Design review of a minibinder against an Accumulibacter YbhB/YbcL family Raf kinase inhibitor-like protein

Target sequence: MADNAILPQRSAGNLKTNPNCLGDDVSPPVQWSNAPERTRSFVIFIDDQAGRIGLGVSHMVVHGIPTNVSSFAEGESSSAPQGDRFVAGKSTPALLGWFGPCPPRGNAPQHYVMTLIATTLEPGELAPGLTKAEVLKALEGGRALRAASHVFRHAH

Starting binder sequence: MVIDFDDWEDVDYEPYDVQIRIDGDYARLFIDDPDSDDFVNVFYRYDDDDDDDDLRLERVQAFAGSDDSRLTDEDIVEIFREVRRRLR

In silico complex, binder last:
Amino acid sequence: MADNAILPQRSAGNLKTNPNCLGDDVSPPVQWSNAPERTRSFVIFIDDQAGRIGLGVSHMVVHGIPTNVSSFAEGESSSAPQGDRFVAGKSTPALLGWFGPCPPRGNAPQHYVMTLIATTLEPGELAPGLTKAEVLKALEGGRALRAASHVFRHAH
Amino acid sequence: MVIDFDDWEDVDYEPYDVQIRIDGDYARLFIDDPDSDDFVNVFYRYDDDDDDDDLRLERVQAFAGSDDSRLTDEDIVEIFREVRRRLR
């Protein structure tokens, strides 16, 4: 998916309690390259700052991605991992892995920012189930080496 | 989604670690304060008017781990102005 492209509906959220969730909650595919040599693991955040009337929504918190992993297939981060390719943290509704967008119908497309951070954290250093804030705290002290972002949009 | 870390350049602005990507009329900054848990993504869009001051702040996404951010809006604007000055 190109930068600033529209996210397909299948990747939109599927929470049964929210009538705006019109998708299948399938995580989008992602790949990256040319991380700094000192990298020990990666962190990914996906966020919509405008969500919840500007309070923001975390749609994915992932950490502990080892350096031999440089992509996720479609659906791979939709839930907790089957192995050691990543460790899932909690999105805003406390879901592990990807939580897809559920914007009200008729809204202009909102922007979702994926932040990929190359870190000096060892892949197993942090526990599963951490929030974005808890992962960010662990990056204090220069543990973030380099970051990059990708933006996508979504509307119903 | 495809990310290439080589599309991002380091910019010297102590004490922060700053990276920038310029992509057409769009500029992105990542700002990291290594002494805290503050991280900021900043997004700017150039205006078509040819003036060097037409760059507009489009979006700021600040992160904070556990404490109040030490990065203020004024700090972010100052960092961007310095980065832009260095890139001319």

All structures and effects on binding described here were predicted by computation, and none was measured.

Candidate 1. F5K/D23N was made in the starting design, the initial reference. Binder Phe5 lay among target Phe42, Leu116, Ala118 and Ala148, and binder Asp23 sat near the like charge of target Asp3. Relative to the reference, the pair made a far poorer predicted binder. No reliable binding arrangement emerged. Putting a charged lysine in a nonpolar pocket was the likelier cause, although neither mutation was tested alone.

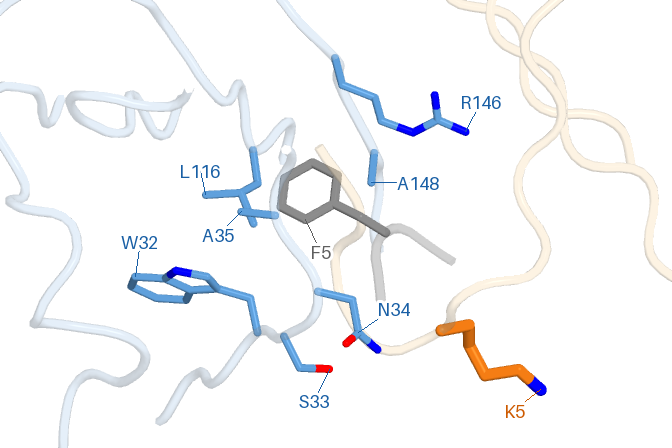
F5K overlaid on the earlier design's pose near target Ser33, Leu116 and Ala148, with the old side chain gray, the new one orange and target residues blue. These views use one predicted model apiece and draw its polar contacts as dashes; the description keeps to bonds found in a majority of the models.

Candidate 2. F39W/V60S changed binder Phe39, which touched target Leu136, Leu139 and Ala144, and binder Val60, whose backbone hydrogen-bonded to target Gln49. Predicted binding was about level, and the reference stayed. Trp39 kept both leucine contacts, while the backbone of binder Ala62 took over the bond to Gln49, which may have offset the losses.

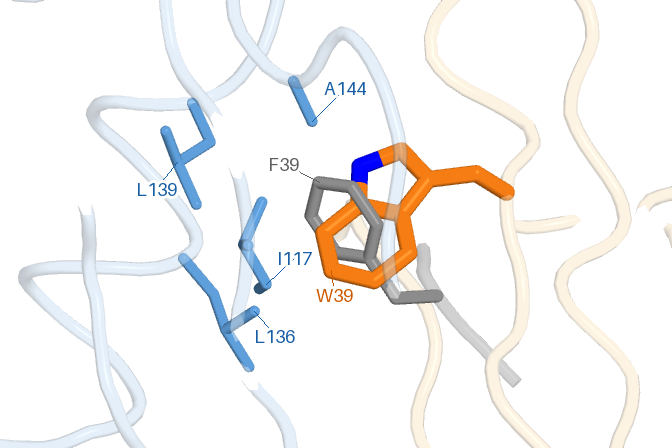
F39W beside target Ile117, Leu136, Leu139 and Ala144.

Candidate 3. R28E reversed the charge of binder Arg28, which formed a salt bridge with target Asp3 and a hydrogen bond to the backbone of target Ser149. Predicted affinity rose, and this became the reference. Glu28 kept the backbone bond, added one to the Ser149 side chain and settled against Ala148 and Ser149. A closer fit to this target strand apparently outweighed the salt bridge.

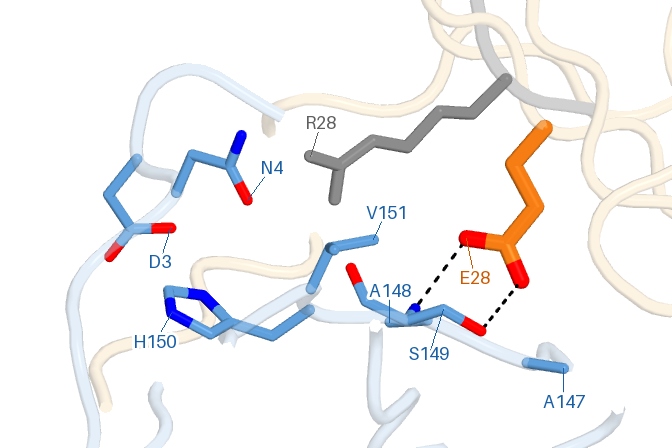
R28E near target Asp3, Ala148 and Ser149.

Candidate 4. V2Y/E28D altered binder Val2, which rested on target Gln31, and binder Glu28, the partner of target Ala148 and Ser149. The result was a poorer predicted binder than the reference and was dropped. Asp28 kept the glutamate's contacts, and Tyr2 added contacts with target Trp32 and Ser33. The salt bridge from binder Asp10 to target Arg146 disappeared, a possible cost that could not be assigned to either mutation.

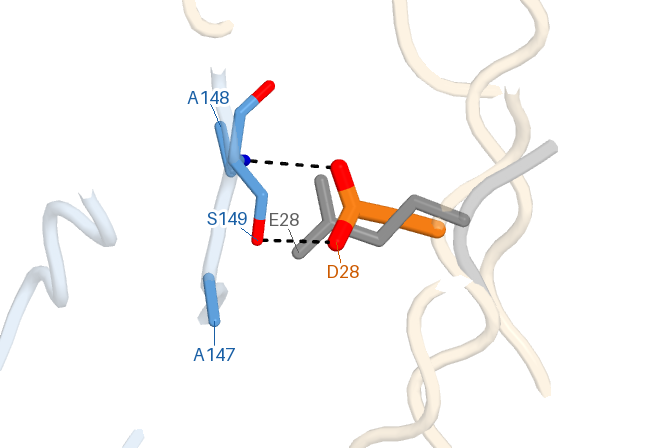
E28D beside target Ala147, Ala148 and Ser149.

Candidate 5. R21M/E28H replaced binder Arg21 and Glu28, both hydrogen-bonded to the backbone of target Ser149, with Glu28 also bonded to its side chain. Modelled binding went up, and both mutations entered the reference. His28 preserved the glutamate's bonds and extended its packing to target Ala147, while Met21 met target Met1. The flat ring and the new nonpolar contact could each have helped.

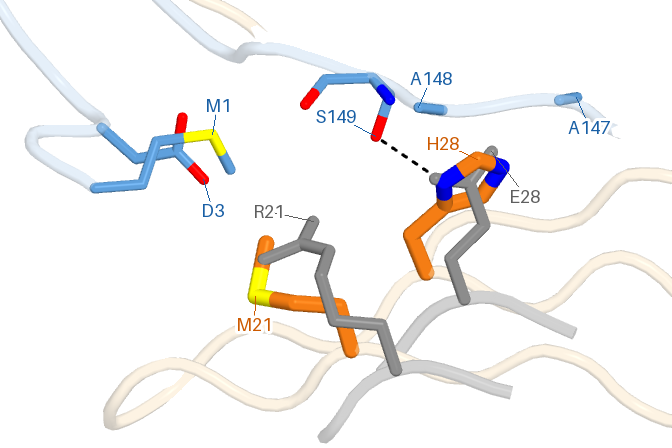
E28H and R21M with target Met1, Ala147, Ala148 and Ser149.

Candidate 6. F30L/F63D removed two aromatic rings from the binder. Phe30 covered the target from Ala144 to Ala147, and Phe63 lay against target Phe45, Thr115, Ile117, Lys132 and Leu136. Predicted affinity fell sharply, so the reference stood. The binder shifted, carrying Leu30 to target Ala148 and Ser149 and leaving Asp63 with only glancing contacts. Aspartate probably suited that largely nonpolar pocket poorly, though the smaller residue at 30 may have contributed.

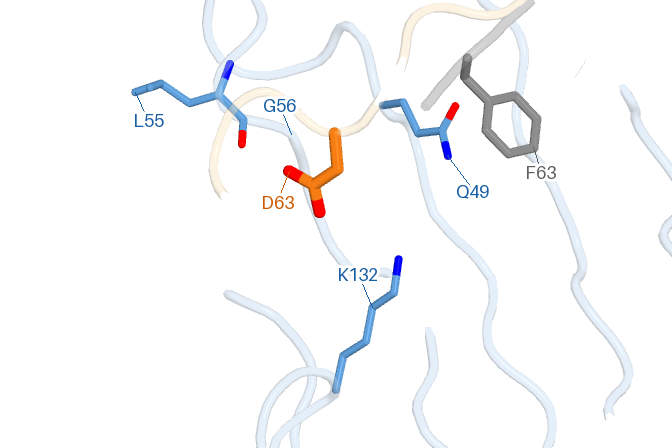
F63D, with the old binder overlaid on the new pose, near target Gln49, Leu55, Gly56 and Lys132.

Candidate 7. F5L/F63Q changed binder Phe5, in the pocket around target Leu116, and binder Phe63, in the one around target Ile117. The pair made a far poorer predicted binder than the reference and was discarded. The complex could not be modelled with confidence. Leucine may have underfilled one pocket and glutamine been too polar for the other, but their effects were not separated.

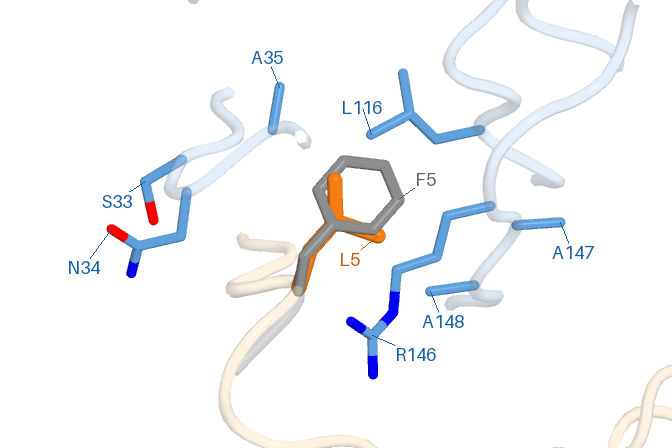
F5L near target Ser33, Leu116, Arg146 and Ala148.

Candidate 8. H28R/F63S replaced binder His28, which lay along target Ala147 to Ser149, and binder Phe63, which sat between target Phe45, Ile117 and Leu136. Computed binding was down steeply, leaving the reference unchanged. Arg28 bonded to target Ser149 and regained the Asp3 salt bridge but lacked histidine's packing. Ser63 offered only a hydrogen bond to target Lys132. Polar contacts seemed a poor substitute for the surface the two rings had covered.

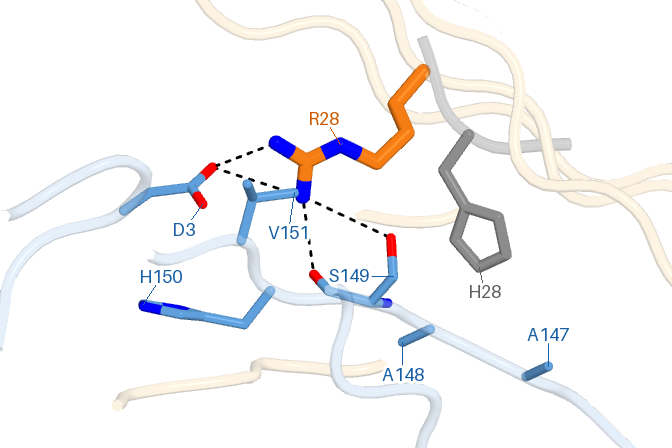
H28R with target Asp3, Ala147, Ala148 and Ser149.

Candidate 9. M1Y changed binder Met1, whose side chain nestled among target Pro28, Val30, Met114, His150 and Phe152. Predicted affinity dropped far below that of the reference, and methionine was kept. Tyr1 retained all those neighbours, so the local contacts did not explain the drop. A rigid ring may have displaced the binder, since binder Tyr26 lost target His111 and binder His28 lost target Ala147.

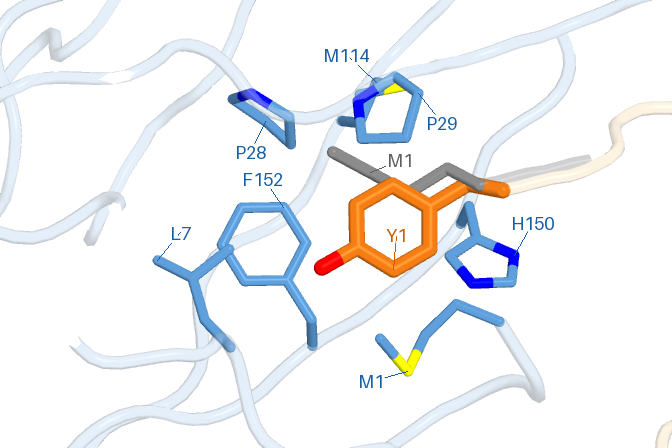
M1Y among target Pro28, Met114, His150 and Phe152.

Candidate 10. A64D put a charge at binder Ala64, which only brushed target Leu136. It made a far poorer predicted binder than the reference and was not retained. Asp64 found no stable partner, and binder His28 came away from target Ala147 and Ala148. A carboxylate beside the nonpolar pocket of binder Phe63 may have disturbed the fit, though the contacts gave no direct explanation.

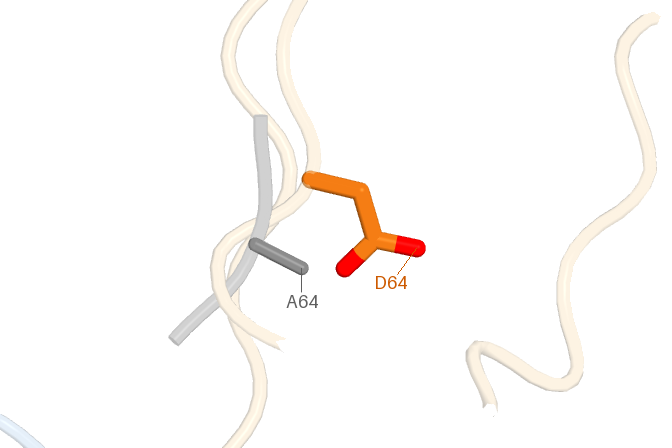
A64D on the binder, with no target residue close enough to be drawn.

Candidate 11. Y26S shortened binder Tyr26, which lay against and hydrogen-bonded to target Asn4 and His111. Modelled binding was down against the reference, so tyrosine stayed. Ser26 merely grazed target Asp3, and binder His28 turned from target Ala147 and Ala148 toward Asp3 and His150. Serine kept a hydroxyl but presumably lacked the reach to use it.

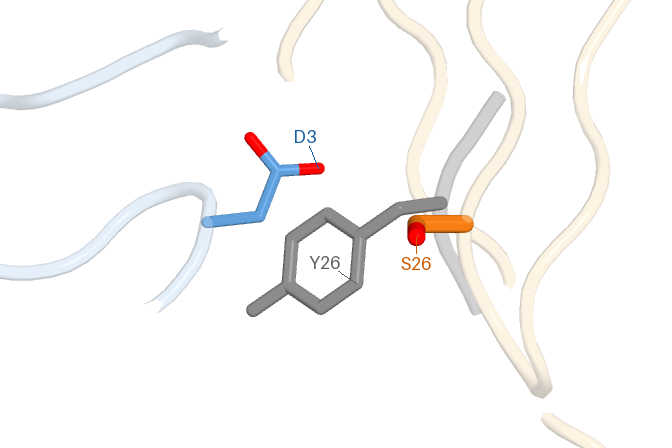
Y26S, with the old binder overlaid on the new pose, near target Asp3.

Candidate 12. W8Y changed binder Trp8, which touched target Ala148 and Ser149 and hydrogen-bonded through its backbone to target Arg146. Predicted affinity rose, and the mutation joined the reference. Tyr8 stayed against Ala148 and bonded to the Ser149 backbone, while binder His28 gave up its own bond to that backbone. A smaller ring with a hydroxyl at its tip probably suited this edge of the target strand better.

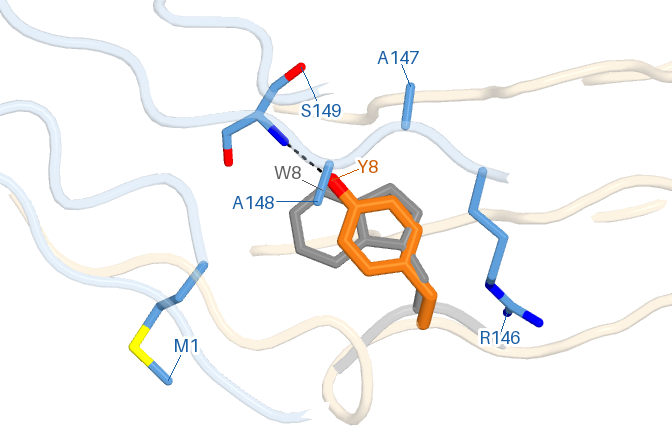
W8Y beside target Arg146, Ala148 and Ser149.

Candidate 13. N41V/L57A altered binder Asn41, in light contact with target Thr115 and Ala147, and binder Leu57, which had no consistent target contact. Relative to the reference, this made a poorer predicted binder and was set aside. Val41 rested on Thr115 and Ala57 remained clear of the target, but binder His28 slipped off target Ala147 and Ala148. An indirect effect on the binder's shape or seating was plausible from either mutation.

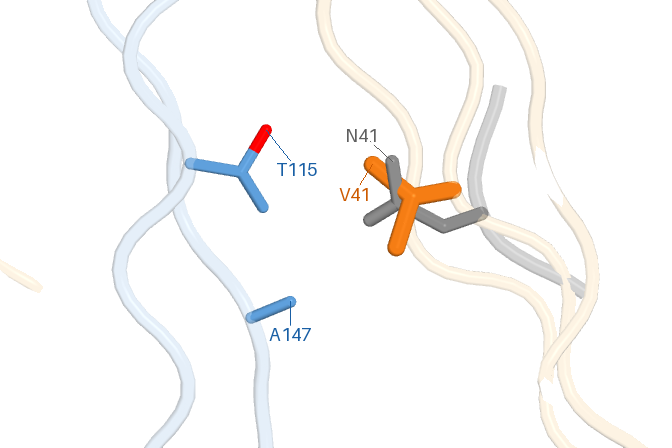
N41V near target Thr115 and Ala147.

Candidate 14. G65F added a ring at binder Gly65, a loop residue that skimmed target Leu136 and Glu140. Predicted binding was far down, and the reference held. No dependable placement of the binder was found, so there were no contacts to interpret. The loop may have needed glycine's small size or its backbone freedom.

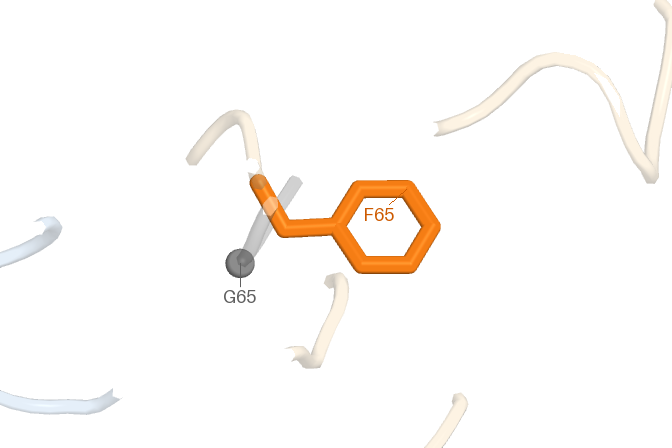
G65F overlaid on the earlier design's pose, with no target residue close enough to be drawn.

Candidate 15. I3L changed binder Ile3, which paired through its backbone with target Gln31 and Ser33 and touched target Trp32, Met114, Leu116 and Ala148 to His150. Predicted affinity held about steady, and isoleucine stayed in the reference. Leu3 lost Trp32 and Leu116 but kept the rest. Intact strand pairing and similar nonpolar bulk were probably sufficient.

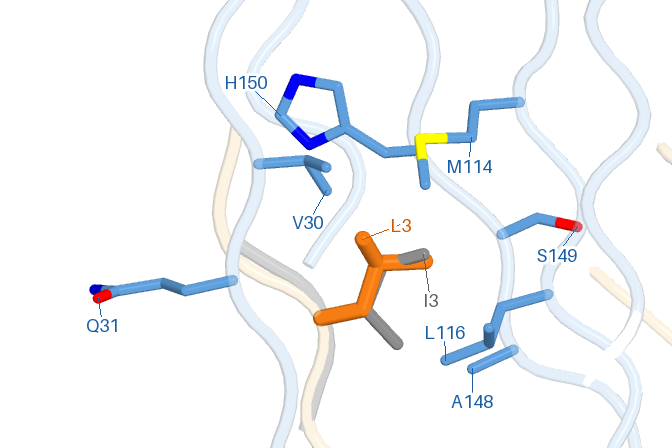
I3L among target Gln31, Met114, Leu116 and His150.

Candidate 16. V60N/G65R replaced binder Val60, at the fringe of target Gln49, His111 and Val113, and binder Gly65, near target Leu136 and Glu140. The result was a far poorer predicted binder than the reference and was not carried forward. Neither new side chain made a firm contact, and binder His28 again left target Ala147 and Ala148. Since serine at 60 had been tolerated in candidate 2 and phenylalanine at 65 had not in candidate 14, losing glycine was the likelier cause.

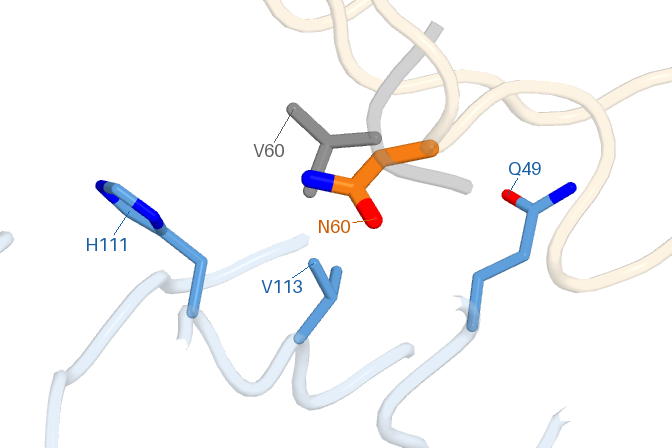
V60N near target Gln49, His111 and Val113.

Candidate 17. H28L changed binder His28, which lay along target Ala147 to Ser149 and hydrogen-bonded to the Ser149 side chain. Computed binding was far below the reference, and histidine was kept. Leu28 touched only Ser149 and could not hydrogen-bond through its side chain, while binder Asp7 and Met21 lost target Met1. The position seemed to need a polar group as well as close packing.

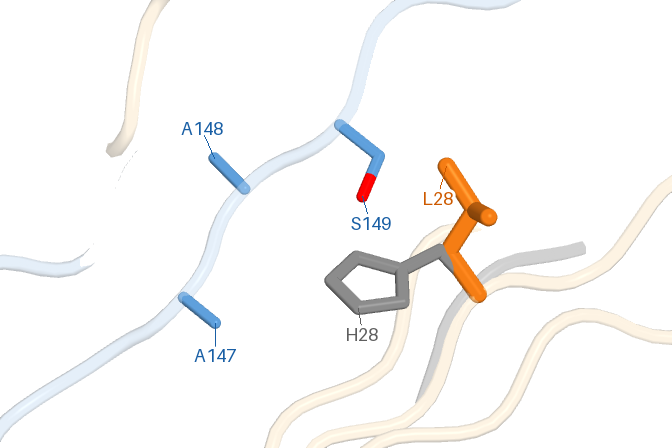
H28L beside target Ala147, Ala148 and Ser149.

The best design overall was candidate 12, carrying W8Y/R21M/R28H relative to the start. It was predicted to bind far better than the starting design, with a confidently modelled interface.

Final binder sequence: MVIDFDDYEDVDYEPYDVQIMIDGDYAHLFIDDPDSDDFVNVFYRYDDDDDDDDLRLERVQAFAGSDDSRLTDEDIVEIFREVRRRLR

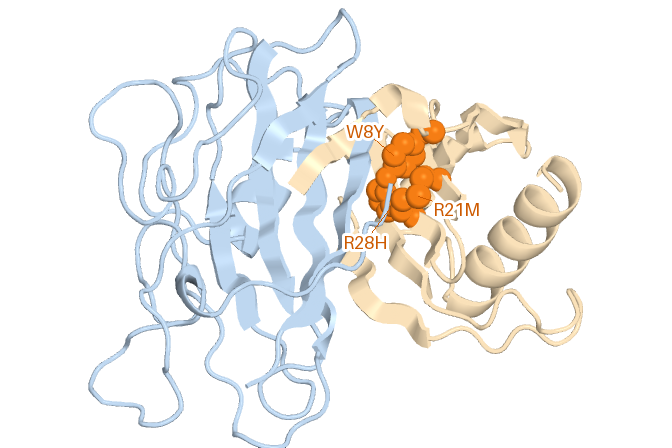
The whole final complex, with the target pale blue, the binder pale orange and the side chains that differ from the start as orange spheres.

The predictions favored a binder whose first strand paired with target Pro29 to Ser33 and presented nonpolar side chains: methionine rather than tyrosine at 1, isoleucine or leucine at 3, and phenylalanine just beyond the strand at 5. Binder Phe63 filled a separate pocket around target Phe45, Ile117 and Leu136, with Phe30 and an aromatic residue at 39 covering nearby surface. Every candidate that replaced Phe5, Phe30 or Phe63 fared far worse in prediction, though always with a second mutation present.

Along target Ala147 to Ser149, the predictions favored side chains that both packed closely and hydrogen-bonded, namely tyrosine at binder position 8 and histidine at 28, the latter introduced together with Met21. They also favored tyrosine at 26 to reach target Asn4 and His111. They argued against leucine at 28, against choosing arginine there for its salt bridge to target Asp3, and against aspartate at 64 or bulky residues at 65, where small side chains were preferred despite scarcely meeting the target.